Q: What is the target, and where does the binder sit?

A: It is a carboxypeptidase family protein from Chromatiaceae, possibly just one domain. The binder, a nanobody, is modelled against several strands, nearby loops and a short acidic helix. Structures and outcomes alike come from computation, with no binding measured.

Q: The target sequence is: MPTDGQSSQIKTDGGIRYVSGGVGESERSELNALSSQFNLHLMFATQGSGESFSAMRVNILDGRHGSVLTAVSQGPWFYAQLPPGDYSVEVIPSGERGEDQIQRKAVHLDGANPSKLDFYWKR

The starting nanobody, numbered sequentially along its chain, is: QVQLQESGGGLVQAGGSLRLSCAASGTTVSTNTSGWYRQAPGKERELVASITIAGITRYADSVKGRFTISRDNAKNTVYLQMNSLKPEDTAVYYCAVWVFLGAGTTNPDKYWGQGTQVTVSS

Modelled complex:
């Protein structure tokens, strides 16, 4: 059984720290409190009539298309701490037709400020 | 101009195997997500398998454990190995590639091959 009040957990994979969440106000407060620890902030939003979270397959690649991080989002927000450099962020919704909705955005990360990437889909 | 050429379809008995190939030109499979779809008569086209540029694969539940997507970057070709074929696998199989045509492009253009028929007899 989960403990009382689930919290967003920071994970580490290949030396890269990341966290995802933001389902509901409690998780948004948790991620806001953590946001300064991460230099890459991703937000996923779906436009449409119903509001439901769909998991996103997140793939972060370096400049040589080498995989740096592969993870599945746990909410509409995804934070990662990456070394400075140039990256491509590829996001594929997990649903039946997710590959048809793949998006990719480039980002440059430095040590000064976090970078934010927003991904939007039509319903 | 992007072109996708499927091959390897045909008639096979249930329990048999086929390997489909999709040779790409005008784009590279190593820098784009690729997939295989199928369409049986009277049905909608459905995703069978996909492979991302990081090599992460996904399969339809109906083919898990029987089909394997792979690619050969040197030959610019995507494969679908189909084992333990069933009559329900009978369909036209299509290769698809989602191509990002510029460094600043967020949404790809999707390209299709012409399709290759797979017929599985009982």
């Amino acid at each position: 059984m989960p403990t009382d009040g689930q919290s967003s957990q920071i994970k580490t994979d290949g030396g890269i720290r990341y966290v995802s969440g933001g389902v509901g106000e409690s998780e948004r407060s948790e991620l806001n409190a953590l946001s300064s620890q991460f230099n890459l902030h991703l937000m996923f939003a779906t436009q449409g009539s119903g509001e439901s979270f769909s998991a996103m397959r997140v793939n972060i690649l370096d400049g040589r298309h080498g995989s740096v991080l592969t993870a599945v989002s746990q909410g509409p927000w995804f934070y990662a701490q990456l070394p400075p450099g140039d990256y491509s962020v590829e996001v594929i919704p997990s649903g039946e037709r997710g590959e048809d909705q793949i998006q990719r955005k480039a980002v440059h990360l430095d040590g000064a400020n976090p970078s934010k990437l927003d991904f939007y889909w039509k319903r | 101009q992007v072109q996708l050429q499927e091959s390897g379809g045909g008639l096979v008995q249930a329990g048999g195997s086929l390997r489909l190939s999709c040779a790409a030109s005008g784009t590279t499979v190593s820098t784009n997500t690729s997939g295989w779809y199928r369409q049986a008569p009277g049905k909608e086209r459905e995703l069978v398998a996909s492979i991302t540029i990081a090599g992460i694969t996904r399969y339809a539940d109906s083919v898990k454990g029987r089909f394997t997507i792979s690619r050969d970057n040197a030959k610019n070709t995507v494969y679908l190995q189909m084992n333990s074929l069933k009559p329900e696998d009978t369909a036209v199989y299509y290769c698809a590639v989602w191509v990002f045509l510029g460094a600043g492009t967020t949404n790809p253009d999707k390209y299709w091959g012409q399709g290759t028929q797979v017929t599985v007899s009982s």

The first step puts histidine in place of Trp98 and aspartate in place of Thr105, both in CDR3. Trp98 hydrogen-bonds to target Glu99 and Asp100 and rests on Ile102; Thr105 grazes target Arg104. Is the binder likely to get stickier?

A: No, likely far less sticky, with no reliable pose. Histidine may cover too little of the helix, though the edits are not separated. The start remains the parent sequence, which only an improvement replaces.

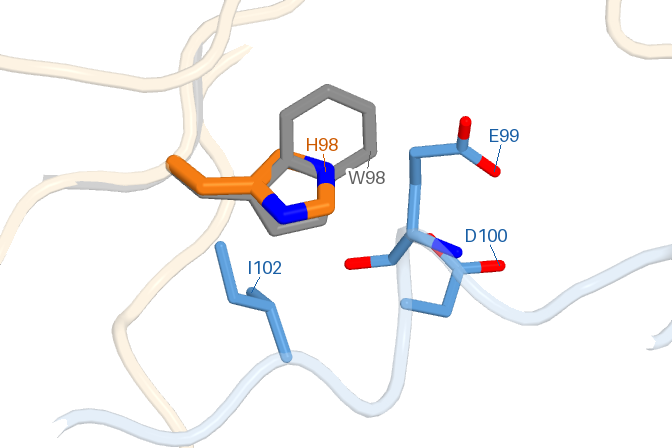
Histidine in place of Trp98 near target Glu99, Asp100 and Ile102, on the parent's pose, with the old side chain gray, the new orange and the target blue. Throughout, dashed lines are the polar contacts of just the one model drawn; the text follows the consensus of the predictions, so the two can differ.

Q: Next come lysine in place of CDR1's Thr31, which touches target His65 and Arg104, and tyrosine in place of CDR3's Pro108, which touches target Ile102. Do they strengthen or weaken the predicted complex?

A: They weaken it greatly, leaving placement uncertain. Lysine may repel Arg104, or losing proline may loosen the loop.

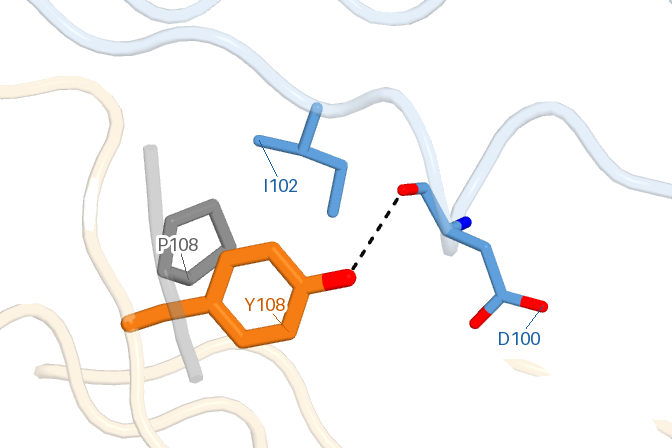
Tyrosine in place of Pro108, near target Asp100 and Ile102.

Q: CDR3's Asn107 brushes target Ile102 and Gln103. Is the interaction likely to be reinforced by phenylalanine in its place?

A: Yes, likely reinforced. The ring lies against Gln103, probably burying more surface. Phe107 joins the parent sequence.

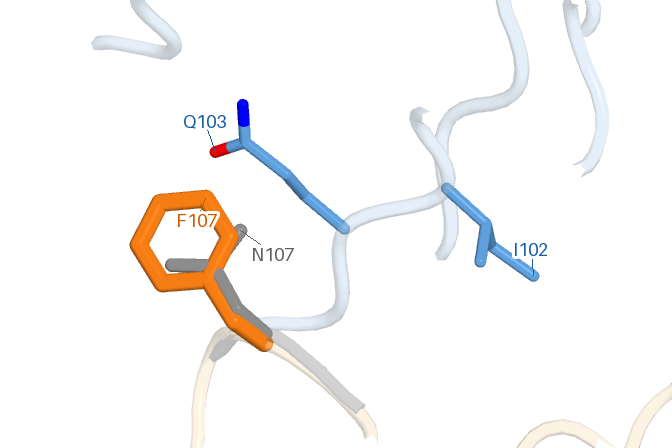
Phenylalanine in place of Asn107, near target Ile102 and Gln103.

Q: CDR2's Ile56 leans on target Thr70, and Phe107 on target Gln103. Are glycine in place of Ile56 and arginine in place of Phe107 a predicted improvement?

A: No, a long way backward, with no dependable pose. This parent may need one or both of those contacts.

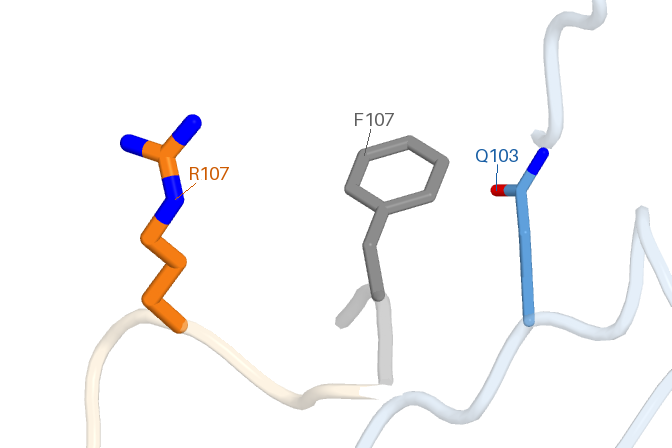
Arginine in place of Phe107 near target Gln103, on the parent's pose.

Q: Does glycine in place of Ile56, with threonine in place of CDR3's Leu101, which has no lasting target contact, reduce the predicted hold?

A: Yes, sharply, and the binder finds no settled position. Losing the Thr70 contact is a possible cause, but Leu101 could matter to loop shape.

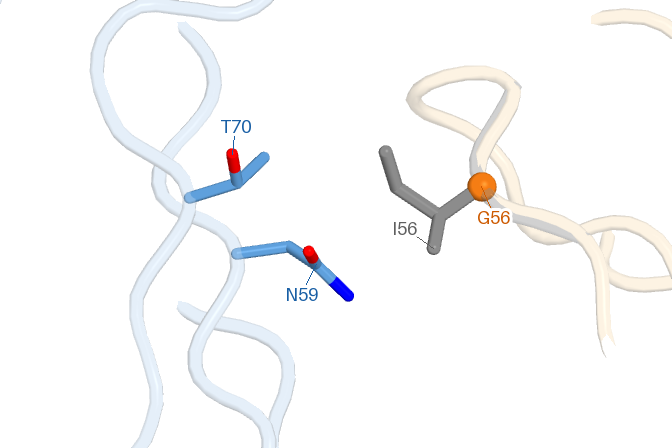
Glycine in place of Ile56 near target Asn59 and Thr70, on the parent's pose.

Q: CDR2's Ile53 nestles against target Leu61 and His65. Is threonine in its place, again with threonine in place of Leu101, likely to make the binder stickier?

A: No, likely much less sticky, without a clear pose. Threonine offers Leu61 less hydrophobic surface, though either edit could be responsible.

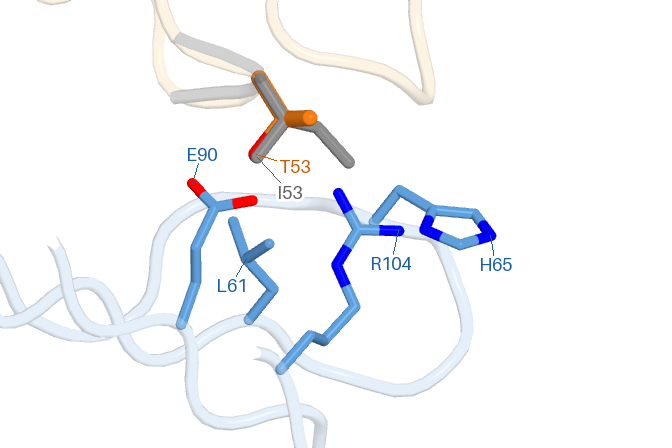
Threonine in place of Ile53 near target Leu61 and His65, on the parent's pose.

Q: Do threonine in place of Ile53 and glycine in place of Ile56 together strengthen or weaken the modelled complex?

A: They weaken it severely, and no convincing pose emerges. Trimming both hydrophobic contacts may leave this parent's CDR2 poorly anchored.

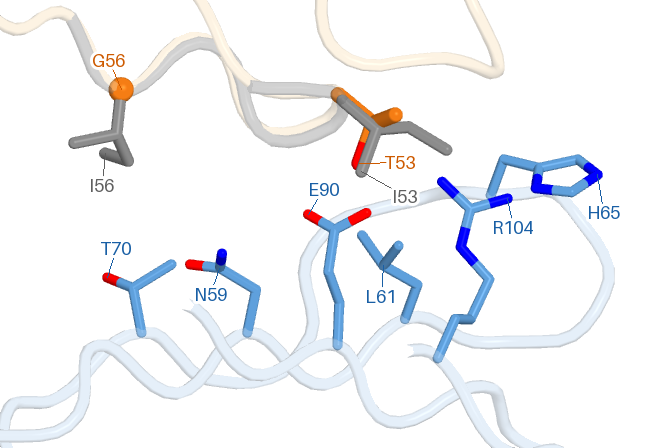
Threonine in place of Ile53 and glycine in place of Ile56 near target Leu61, His65 and Thr70, on the parent's pose.

Q: CDR2's Thr52 skims target Asn59, Glu90 and Ile92, while CDR3's Ala103 makes no steady contact. Is the interaction likely to be reinforced by tyrosine in place of Thr52 and glycine in place of Ala103?

A: No, likely badly undermined. Tyrosine reaches target Arg57 and Ile92 and hydrogen-bonds to Glu99, but the binder's Arg58 and Trp98 lose their packing on Arg57 and Ile102, respectively. The ring may crowd its neighbours.

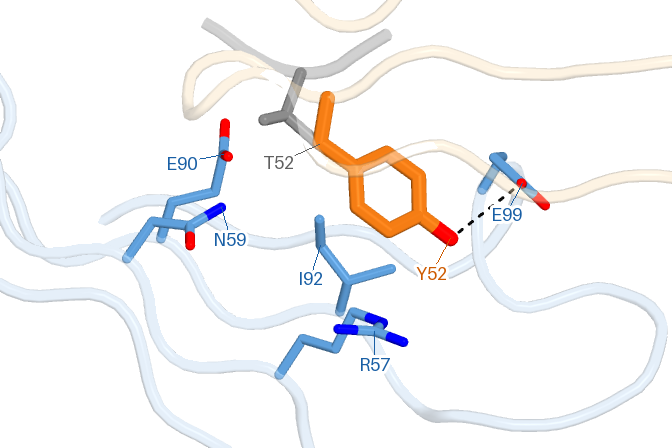
Tyrosine in place of Thr52, near target Arg57, Ile92 and Glu99.

Q: Is threonine in place of Ile53, by itself, a predicted improvement?

A: No, a large setback, with no trustworthy pose. In this parent, the packing against target Leu61 and His65 seems to need isoleucine.

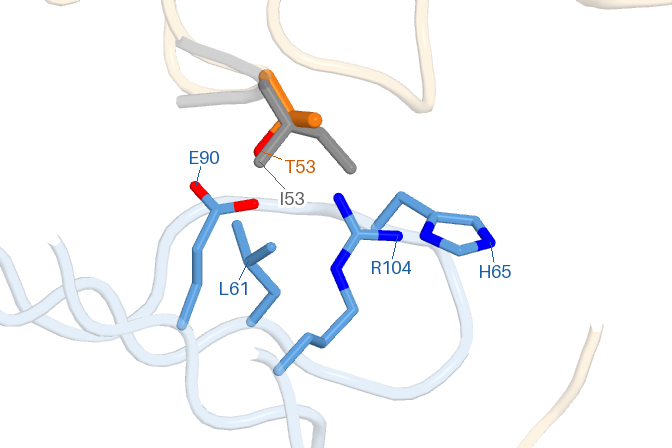
Threonine in place of Ile53 near target Leu61, His65, Glu90 and Arg104, on the parent's pose.

Q: CDR3's Lys110 forms a salt bridge with target Asp100. Does arginine in its place reduce the predicted hold?

A: Yes, greatly, and placement becomes unreliable. The charge is unchanged, so arginine's broader tip may fit poorly.

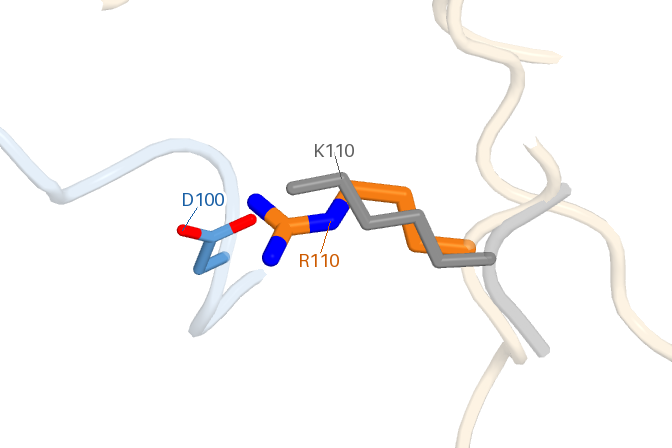
Arginine in place of Lys110 near target Asp100, on the parent's pose.

Q: Are alanine in place of Thr52, beside target Ile92, and serine in place of Ile56, against target Thr70, likely to make the binder stickier?

A: No, likely far less sticky, with no settled pose. Both shrink, perhaps leaving gaps against the strands.

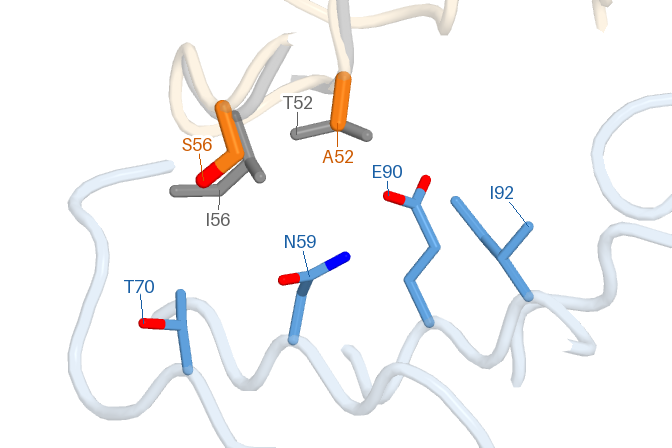
Alanine in place of Thr52 and serine in place of Ile56 near target Thr70 and Ile92, on the parent's pose.

Q: CDR1's Asn32 grazes target Arg104, and CDR2's Ser50 hydrogen-bonds to target Glu99. Do tyrosine in place of Asn32 and lysine in place of Ser50 strengthen or weaken the predicted complex?

A: They weaken it markedly, leaving no clear pose. Lysine complements Glu99 in charge, but either larger side chain may lack room.

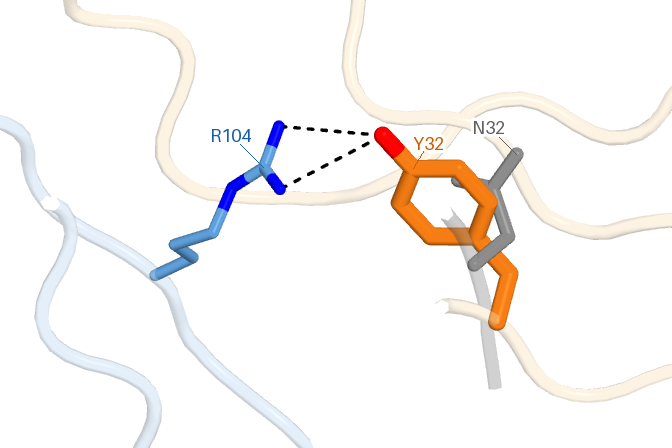
Tyrosine in place of Asn32, near target Arg104.

Q: CDR1's Thr33 lightly touches target Glu90, Ile92 and Ile102. Is the interaction likely to be reinforced by valine in its place, plus aspartate in place of Thr105, beside target Arg104?

A: No, likely heavily undermined. Valine settles on Ile102, aspartate only brushes Arg104, and the binder's Arg58 stops packing against target Arg57. These small shifts do not explain the drop.

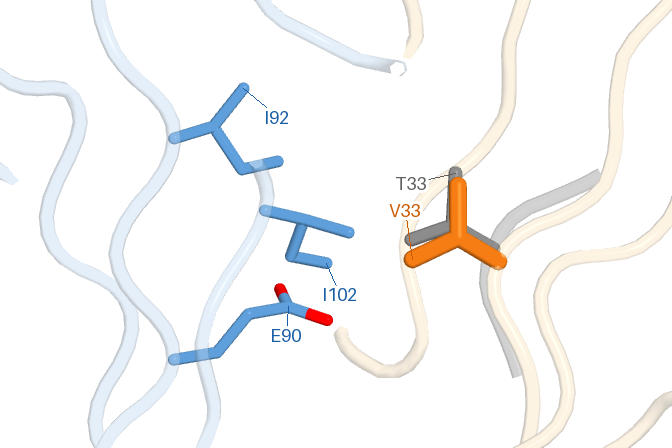
Valine in place of Thr33, near target Glu90, Ile92 and Ile102.

Q: Trp98 grips the target's helix, and CDR3's Phe100 covers target Ile102, Gln103 and Arg104. Is lysine in place of each a predicted improvement?

A: No, a major decline, with no credible pose. Nearby acidic residues apparently cannot make up for losing both rings.

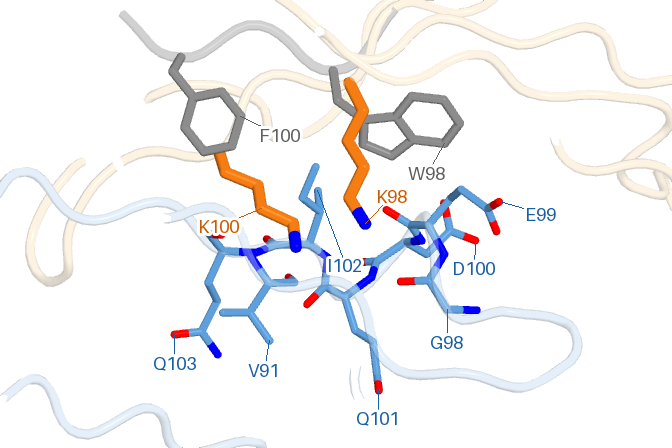
Lysines in place of Trp98 and Phe100 near target Glu99, Asp100 and Ile102, on the parent's pose.

Q: Does threonine in place of Ile53, against target Leu61 and His65, reduce the predicted hold when paired with glycine in place of the noncontacting Ala103?

A: No, the predicted hold becomes firmer. Thr53 keeps the Leu61 contact and hydrogen-bonds to target Glu90 and Arg104. Since threonine alone does badly, the gain depends on Gly103, which has no steady target contact and perhaps lets CDR3 adjust. Both edits enter the parent sequence.

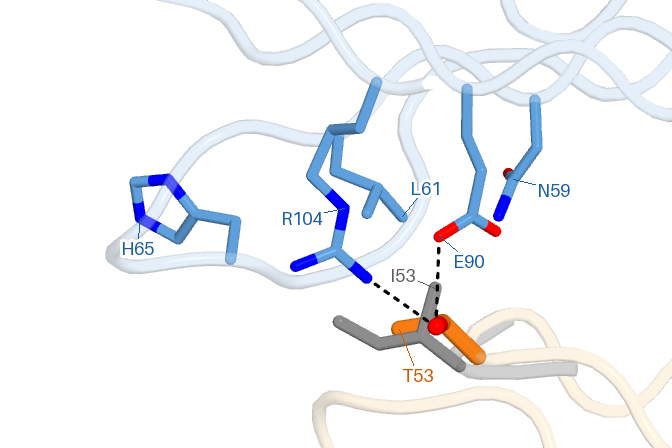
Threonine in place of Ile53, near target Leu61, Glu90 and Arg104.

Q: Is arginine in place of Phe107, which rests on target Gln103, now likely to make the binder stickier?

A: No, likely about unchanged. Arginine keeps that contact and hydrogen-bonds to the backbone of target Tyr120. However, the binder's Thr53 loses its bond to Arg104 and Thr106 slips off Gln103, plausibly cancelling the gain. Phe107 stays.

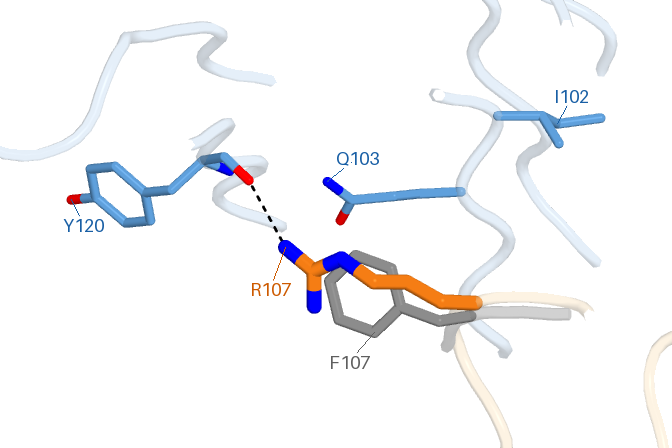
Arginine in place of Phe107, near target Gln103 and Tyr120.

Q: Does glycine in place of Ile56, against target Thr70, together with arginine in place of Phe107, strengthen or weaken this parent's predicted complex?

A: It strengthens it, and both edits are kept. Gly56 merely grazes target Arg57, while Arg107 contacts Gln103 and bonds to Tyr120's backbone. The binder's Thr106 again leaves Gln103, and Arg58 loses its bond to target Gly95, but Thr53 keeps both hydrogen bonds. Arginine alone is neutral, so glycine seems to tip the balance, perhaps by letting CDR2 settle. The same pair does badly before Thr53 and Gly103 arrive.

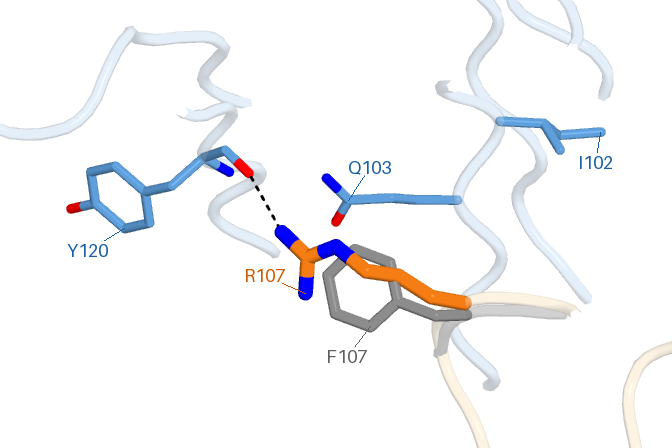
Arginine in place of Phe107, near target Ile102, Gln103 and Tyr120.

Q: Which design is best overall?

A: This last one, carrying Thr53, Gly56, Gly103 and Arg107. It is predicted to bind far better than the start, with a confidently modelled interface.

Its sequence is: QVQLQESGGGLVQAGGSLRLSCAASGTTVSTNTSGWYRQAPGKERELVASITTAGGTRYADSVKGRFTISRDNAKNTVYLQMNSLKPEDTAVYYCAVWVFLGGGTTRPDKYWGQGTQVTVSS

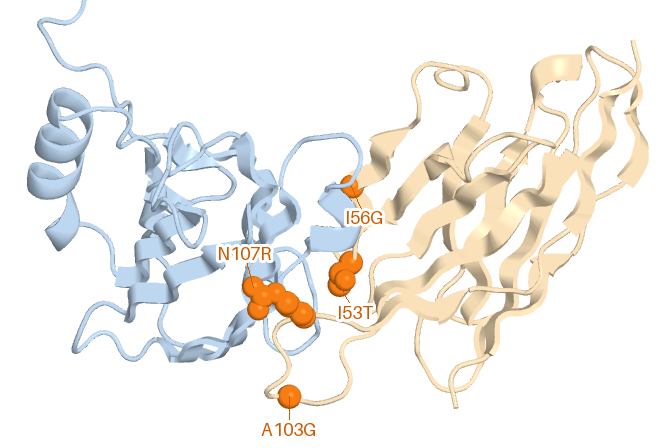
The final complex, with the target pale blue, the binder pale orange and side chains differing from the start as orange spheres.

Q: What does this target want from a binder?

A: The predictions favor aromatic Trp98 and Phe100, with Pro108, around the target's Ile102. The acidic helix takes a lysine at binder position 110 for Asp100, and Ser50 and Arg58 for Glu99. Target Arg104 takes backbone hydrogen bonds from the binder's Thr31 and Thr106. Binder position 107 suits a large side chain against Gln103.

Position 53 favors isoleucine, or threonine bonding to target Glu90 and Arg104 when Gly103 accompanies it. Glycine at 56 helps only alongside Thr53, Gly103 and Arg107. The predictions discourage arginine at 110 and, less certainly because those edits come in pairs, added bulk at 31, 32, 50, 52 or 108 and loss of the rings at 98 and 100.